The target is glycosyltransferase family protein 64 C3 from Arabidopsis thaliana.

Target sequence: DPDPCDATNQREFQKLRSDQITVLINGYSEYRIPLLQTIVASYSSSSIVSSILVLWGNPSTPDQLLDQLYQNLTQYSPGSASISLIQQSSSSLNARFLPRSSVDTRAVLICDDDVEIDQRSLEFAFSVWKSNPDRLVGTFVRSHGFDLQGKEWIYTVHPDKYSIVLTKFMMMKQDYLFEYSCKGGVEMEEMRMIVDQMRNCEDILMNFVAADRLRAGPIMVGAERVRDWGDARNEEVEERVRDVGLSSRRVEHRKRRGNCIREFHRVMGKMPLMYSYGKVVNSVGEQGLCRKAGKLVFCDRD

Starting nanobody, numbered sequentially along the chain: EVQLVESGGGLVQPGGSLRLSCAASGFTFSDYWMSWVRQAPGKGLEWVAWISGSGGYTNYVDSVKGRFTISRDNAKKSLYLQMNSLRAEDTAVYYCAREDFMGGEMEGWEDHRGQGTLVTVSS

Backbone model:
Amino acid sequence: DPDPCDATNQREFQKLRSDQITVLINGYSEYRIPLLQTIVASYSSSSIVSSILVLWGNPSTPDQLLDQLYQNLTQYSPGSASISLIQQSSSSLNARFLPRSSVDTRAVLICDDDVEIDQRSLEFAFSVWKSNPDRLVGTFVRSHGFDLQGKEWIYTVHPDKYSIVLTKFMMMKQDYLFEYSCKGGVEMEEMRMIVDQMRNCEDILMNFVAADRLRAGPIMVGAERVRDWGDARNEEVEERVRDVGLSSRRVEHRKRRGNCIREFHRVMGKMPLMYSYGKVVNSVGEQGLCRKAGKLVFCDRD
Amino acid sequence: EVQLVESGGGLVQPGGSLRLSCAASGFTFSDYWMSWVRQAPGKGLEWVAWISGSGGYTNYVDSVKGRFTISRDNAKKSLYLQMNSLRAEDTAVYYCAREDFMGGEMEGWEDHRGQGTLVTVSS
Repeated sequence: DPDPCDATNQREFQKLRSDQITVLINGYSEYRIPLLQTIVASYSSSSIVSSILVLWGNPSTPDQLLDQLYQNLTQYSPGSASISLIQQSSSSLNARFLPRSSVDTRAVLICDDDVEIDQRSLEFAFSVWKSNPDRLVGTFVRSHGFDLQGKEWIYTVHPDKYSIVLTKFMMMKQDYLFEYSCKGGVEMEEMRMIVDQMRNCEDILMNFVAADRLRAGPIMVGAERVRDWGDARNEEVEERVRDVGLSSRRVEHRKRRGNCIREFHRVMGKMPLMYSYGKVVNSVGEQGLCRKAGKLVFCDRD
Repeated sequence: EVQLVESGGGLVQPGGSLRLSCAASGFTFSDYWMSWVRQAPGKGLEWVAWISGSGGYTNYVDSVKGRFTISRDNAKKSLYLQMNSLRAEDTAVYYCAREDFMGGEMEGWEDHRGQGTLVTVSS
């Protein structure tokens, strides 16, 4: 098998395609295959998508089912985007960020198999990324924070700032795949092991990598339509959560991700995450300016 | 067949201590994270603590942090919860649960848990 970290796999940025993106989408649950097929079909119809790599991480899935999945993916996606199904050799969450020689675009979109945004918003996100190619750009954000009472770093949500983009929709420079998977020596090896031990947090680690390299936070972009089947607040999926309260599940999740942040901080000896403020939206509509006494001023509330 | 059997519950006075045990069989115990979850009368399940497969990482819900200690013995395929400084609000059925999924596709604890053991904290 080829070494994904072989230097020949890291192509010069300027020689990569600038007009399109490669989508890397994880799949694991056989029950989510119909949803995965819908998301792939949707993104494949966009002219900015060069290829979609479906990264299948469940080693127990029968070959016959994978063959059917591949046939369905190609059948539902008649556009110009190429579709690949890659059965991963490992169930490690770190494997989603392995560099791959087939990726020939400057930008990659990392996404999950249960979240979809509309095509106009996908294209807008790419426009924002092209203006900010070293930044992580995404539609779902969270924050780190410091809990003064517990004197520890935590994973949280702030209403007016953020520092972490989620893999639900994360657009980034292809170079970060190499930074995450192939570089950073012993420190990165230990942090990737923490992701494996926690069975979580590869997205947080990528945010650490990007923030440390760039010394800047990520960029949140708005989407016109979002379908998020993984968020129980957005649908009636009560049967799958009837034995465990939604608030208790969120507490456990936050604690686990907080542990990751504390461990990454310990290994690196610093906190590279930086806050960003504001959301970029696809609108230049009126901001309520009025002409009063010959001057442009903000209007009263509309 | 995955089996988890809790024991060690009982009646205890406020401020007292109990040690819960969970015997596991039917799977490679050390490969799985384990949790304690509890259900107070008339309430839904509440996550209490988890421990990584190796035992190297633990965490707790804030209401029990500093009072409860989760541990495991992989050679004996056993999970433990040491509960100190018990309060009336700790009264619940306590369940031992196995984590079955990774990453953002985690299932709830309802799929693989034991029958539970009742802890009653009362004067």

All structures here are modelled, and every binding outcome is a prediction drawn from them rather than a measurement.

## Variant 1: W50Y

Binder Trp50, in CDR2, hydrogen-bonds to target Glu252 and lies against Arg256 and Asn259. With tyrosine, computed binding goes down, and the starting design remains the running best. Tyr50 bonds to target Asn259 instead of Glu252, while binder Asn59 loses its hydrogen bonds to the target, which may explain the decline.

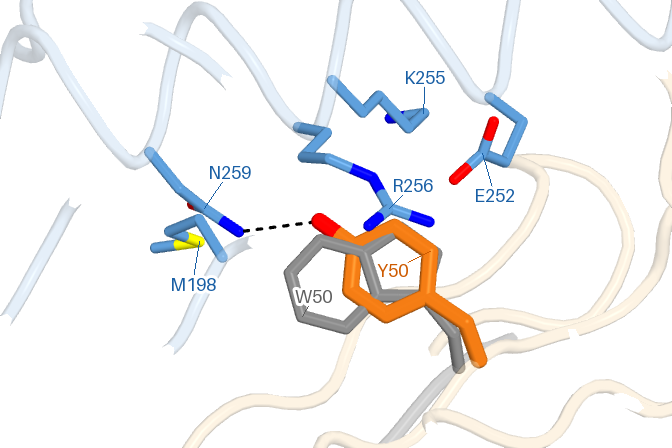
W50Y, with the old side chain gray, the new one orange, and target Glu252, Arg256 and Asn259 among the blue residues. Here and below, any dashes link polar atoms that lie close in one sampled model; some don't hold up in repeat predictions, and the text doesn't count them.

## Variant 2: Y57H

Tyr57, also in CDR2, rests on target Met198 and hydrogen-bonds to Gln197 and Glu263. Histidine sends computed binding sharply down, so tyrosine stays. The shorter ring may fail to span these partners, but the modelled complex is too uncertain to confirm this.

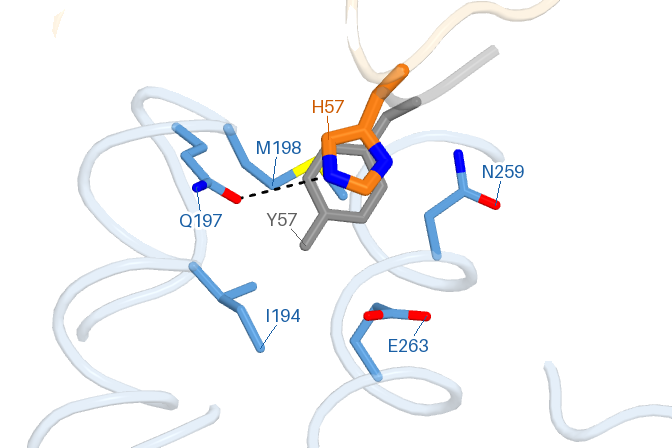
Y57H beside target Gln197, Met198 and Glu263.

## Variant 3: W50D

Aspartate replaces the binder's Trp50, whose ring contacts target Glu252, Arg256 and Asn259. Computed binding goes up substantially, making this the running best. Asp50 forms a salt bridge with target Arg256, despite the like charge of nearby Glu252, and binder Trp47 gains a hydrogen bond to that glutamate. A small polar residue probably suits this charged helix better than an aromatic ring.

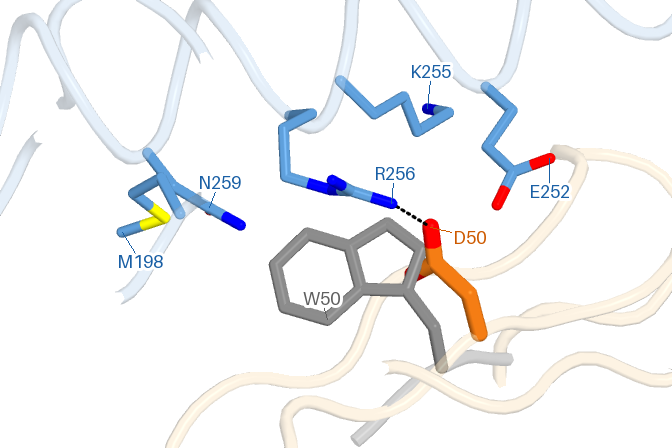
W50D beside target Glu252, Arg256 and Asn259.

## Variant 4: E105N

In CDR3, Glu105 forms a salt bridge with target Arg32 but also sits near the target's Asp114. Computed binding goes up slightly with asparagine, and the mutation is carried forward. Asn105 hydrogen-bonds to the same arginine, plausibly preserving a useful contact while relieving repulsion.

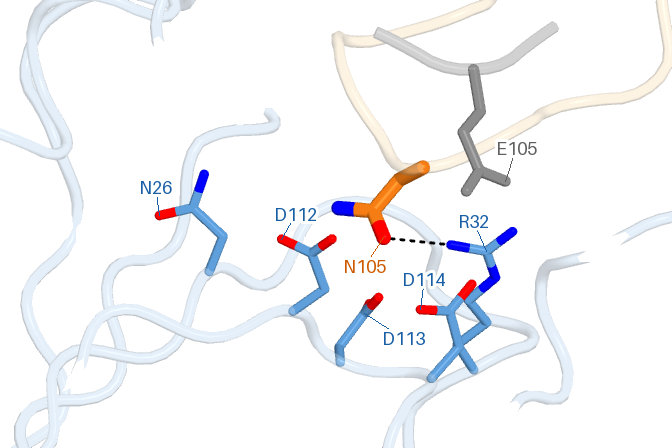
E105N near target Arg32 and Asp114, with the old binder superimposed on the new pose.

## Variant 5: D100I

Asp100 of CDR3 has no stable partner on the target. Isoleucine leaves computed binding about level and is not kept. The binder shifts, Ile100 only grazes target Tyr28 and Arg199, and gains and losses elsewhere may cancel.

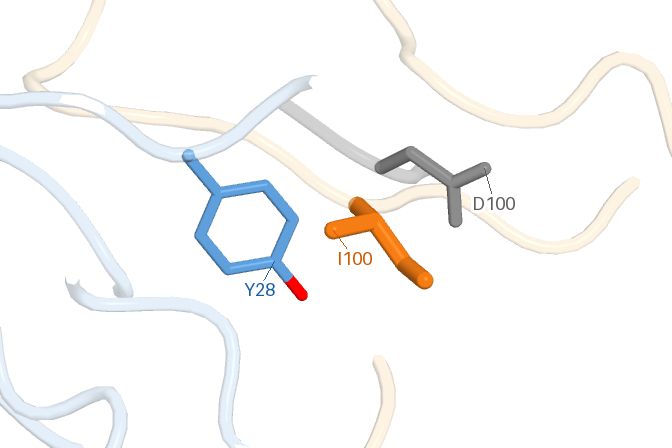
D100I near target Tyr28.

## Variant 6: D50N

Binder Asp50 pairs with target Arg256 and lies against Glu252. Computed binding hardly moves with asparagine, so aspartate remains. In a shifted pose, Asn50 trades the salt bridge for a hydrogen bond to target Glu252. This suggests that small size and polarity matter more here than negative charge.

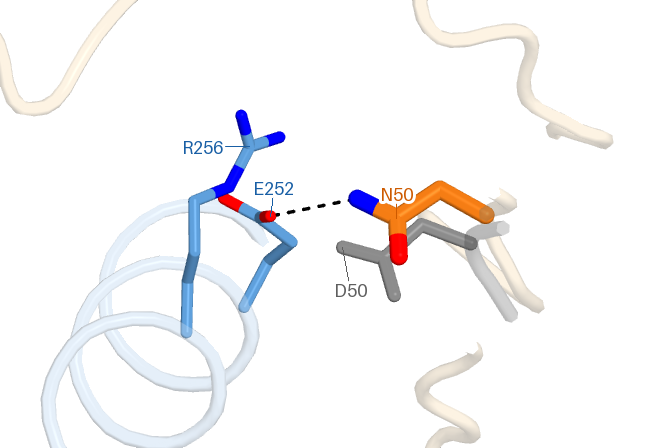
D50N beside target Glu252 and Arg256.

## Variant 7: E110K

CDR3 Glu110 pairs with target Arg249 in the starting design but has no persistent contact in the running best. Reversing its charge leaves computed binding essentially unchanged, and glutamate is retained. Lys110 forms salt bridges with target Glu235 and Glu238, but the binder moves and its Trp47 loses the bond to target Glu252, perhaps offsetting them.

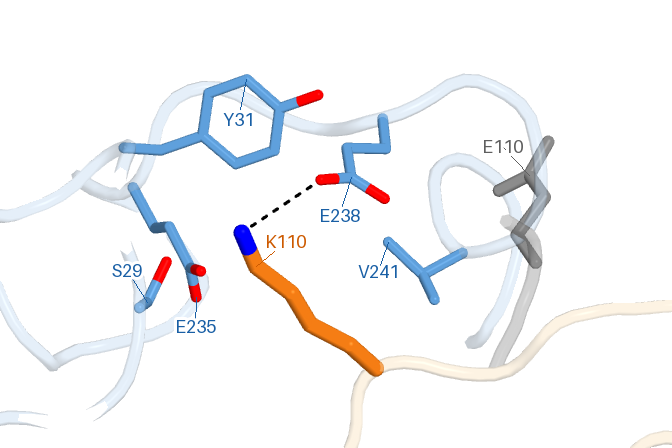
E110K near target Glu235 and Glu238, with the old binder superimposed on the new pose.

## Variant 8: D100L

Leucine replaces binder Asp100, which still lacks a regular target contact. Computed binding edges up, and the mutation joins the running best. Leu100 finds no lasting partner either, but the pose changes and neighbouring Phe101 settles against target Arg199. The benefit may be indirect, and the contacts do not clearly explain why leucine outperforms isoleucine.

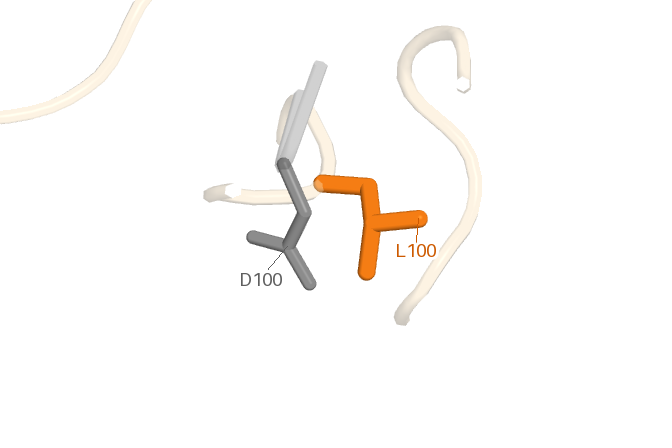
D100L, with no target residue close enough to be drawn.

## Variant 9: T58Y/M106N

CDR2 Thr58 brushes target Asn259, while CDR3 Met106 leans on target His253. Together, the mutations leave computed binding about the same, and neither is kept. Tyr58 remains peripheral and Asn106 hydrogen-bonds to target Arg32, possibly an even exchange, although the individual effects cannot be separated.

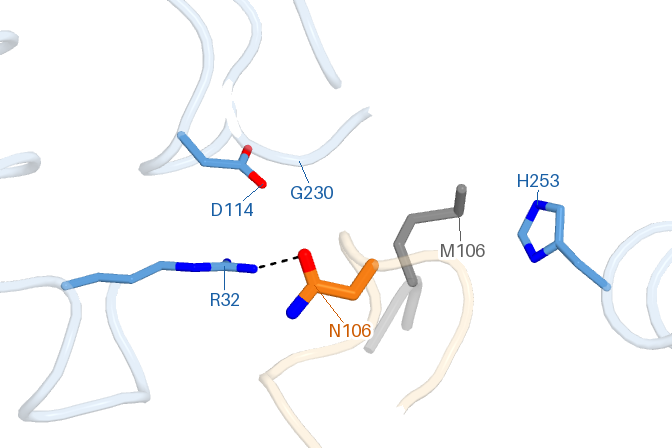
M106N among target Arg32, Asp114 and His253.

## Variant 10: N59H

Asn59 in CDR2 touches target Lys255 and hydrogen-bonds to Asn259. With histidine, computed binding holds steady, and the running best stands. Although the pose shifts, His59 preserves both contacts and also reaches target Arg256, so it appears to fill much the same role.

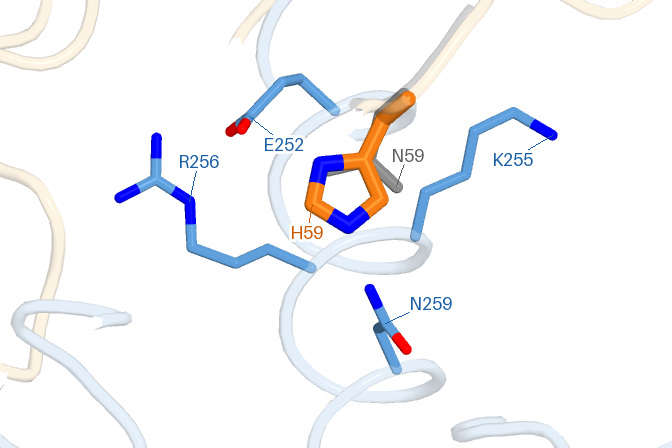
N59H beside target Lys255, Arg256 and Asn259.

## Variant 11: M106K

Lysine replaces binder Met106, which lies against target His253. Computed binding goes up a little, giving a new running best. Lys106 forms salt bridges with the target loop of Asp112, Asp113 and Asp114, and the backbone of binder Gly108 bonds to target Arg249. Charge complementarity probably helps, tempered by the cost of stripping water from charged groups.

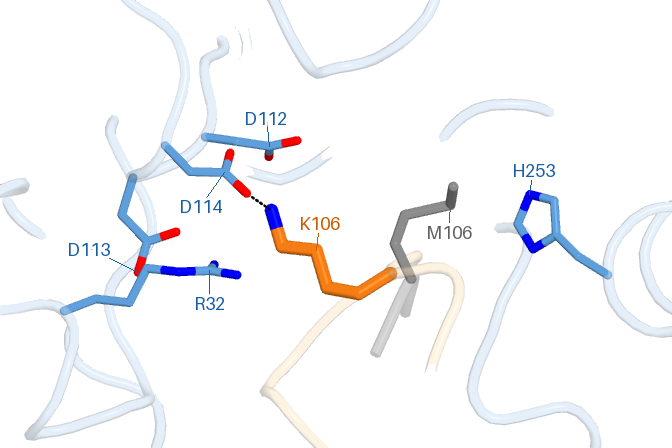
M106K near target Asp112, Asp113, Asp114 and His253.

## Variant 12: N59E/N105K

Binder Asn59 contacts target Lys255 and Asn259, whereas binder Asn105 now only skims target residues such as Asn200 and Glu202. Computed binding shows no clear change, and the pair is set aside. Glu59 makes a salt bridge to target Arg256, as does Lys105 to target Asp113 and Asp114. These gains may be balanced by repulsion from target Arg32 and by contacts that binder Trp47 loses as the pose shifts.

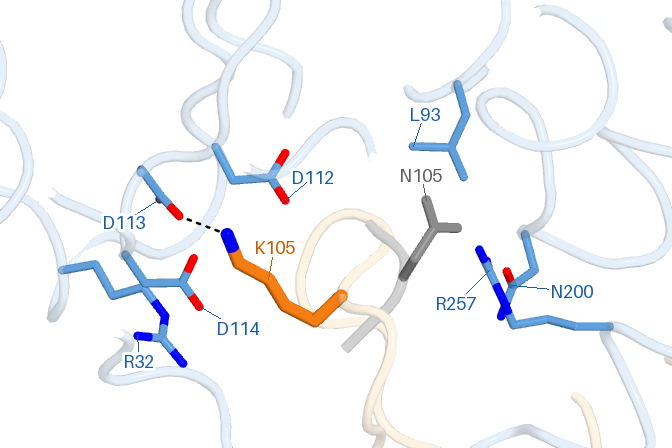
N105K among target Arg32, Asp113 and Asp114.

## Variant 13: D31Y

Asp31 in CDR1 hydrogen-bonds through its backbone to target Arg199. Computed binding goes down steeply with tyrosine, which is discarded. Tyr31 lies against target Pro59 and Ser60 in a shifted pose, and binder Trp33 loses its hold on target Gln197, Met198 and Arg256. The bulky ring seems to favor a placement that sacrifices established contacts.

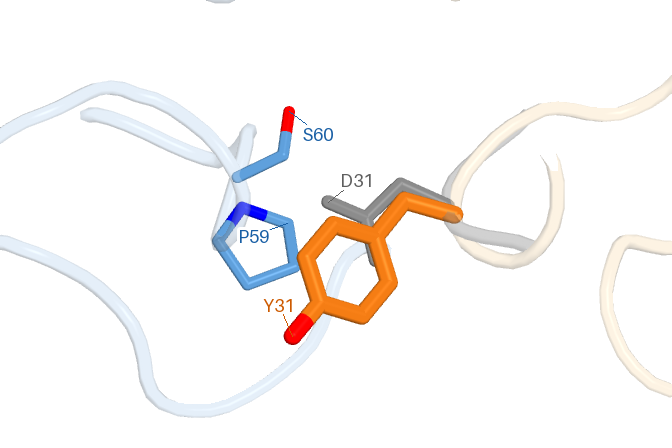
D31Y near target Pro59 and Ser60, with the old binder superimposed on the new pose.

## Variant 14: N59W

Tryptophan replaces binder Asn59, the partner of target Lys255 and Asn259. Computed binding goes down by a wide margin, so asparagine stays. Trp59 meets target Met198 and Arg256 without the bond to Asn259, and the displaced binder loses hydrogen bonds from its Asp31 and Trp33. Since histidine is tolerated, as is glutamate in a double mutant, excess bulk is the likely cause.

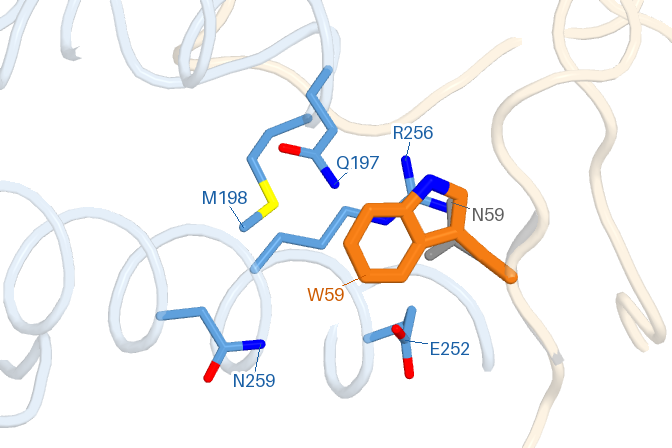
N59W near target Met198, Arg256 and Asn259, with the old binder superimposed on the new pose.

## Variant 15: S35W/K106L

CDR1 Ser35 makes no consistent target contact, while binder Lys106 engages the target's aspartate loop. Computed binding stays roughly where it was, and neither mutation is adopted. The pose shifts, Trp35 meets target Glu252, and Leu106 makes only glancing contacts. The added packing may compensate for the lost salt bridges, but neither mutation is tested alone.

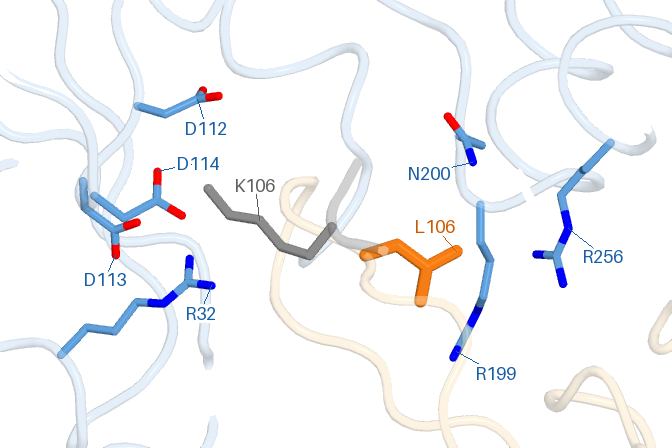
K106L near target Asp112, Asp113, Asp114 and Arg199.

## The final design and the target's preferences

The best design overall is variant 11, which carries W50D/D100L/E105N/M106K. Its computed binding is far above that of the start, and its interface is predicted with confidence.

Final sequence: EVQLVESGGGLVQPGGSLRLSCAASGFTFSDYWMSWVRQAPGKGLEWVADISGSGGYTNYVDSVKGRFTISRDNAKKSLYLQMNSLRAEDTAVYYCARELFMGGNKEGWEDHRGQGTLVTVSS

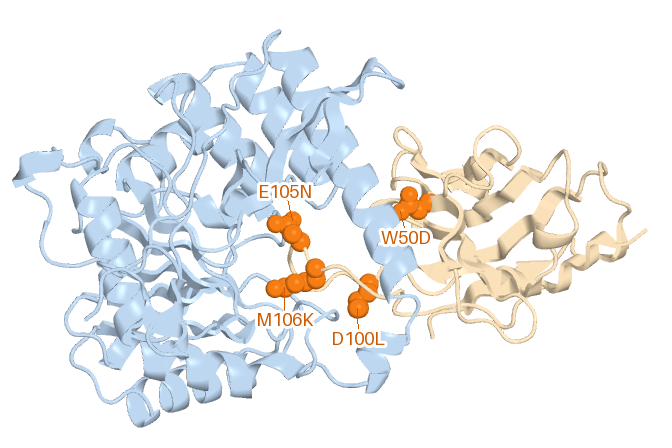
The final complex, with the target pale blue, the binder pale orange and the side chains that differ from the start as orange spheres.

The predictions favor a binder that meets the target's helices with aromatic residues at some positions and compact polar ones at others. Binder Trp33 and Tyr57 cover target Gln197 and Met198, with the tyrosine also bonding to Glu263, while framework Trp47 lies along target Ser248, Glu252 and Lys255. The largest gain comes at binder position 50, where aspartate and asparagine serve about equally. Position 59 suits a modestly sized residue that can hydrogen-bond to target Asn259. Binder Asp62, Glu99 and Glu110 pair with target Lys255, Arg256 and Arg249, respectively, although position 110 also tolerates lysine.

Smaller predicted gains come from CDR3: leucine at 100, neutral asparagine at 105, and lysine at 106 facing the target's aspartate loop. The models disfavor large aromatic rings at binder position 50, tyrosine at 31, histidine at 57 and tryptophan at 59. They also suggest that extra salt bridges offer little when the binder shifts and gives up existing contacts.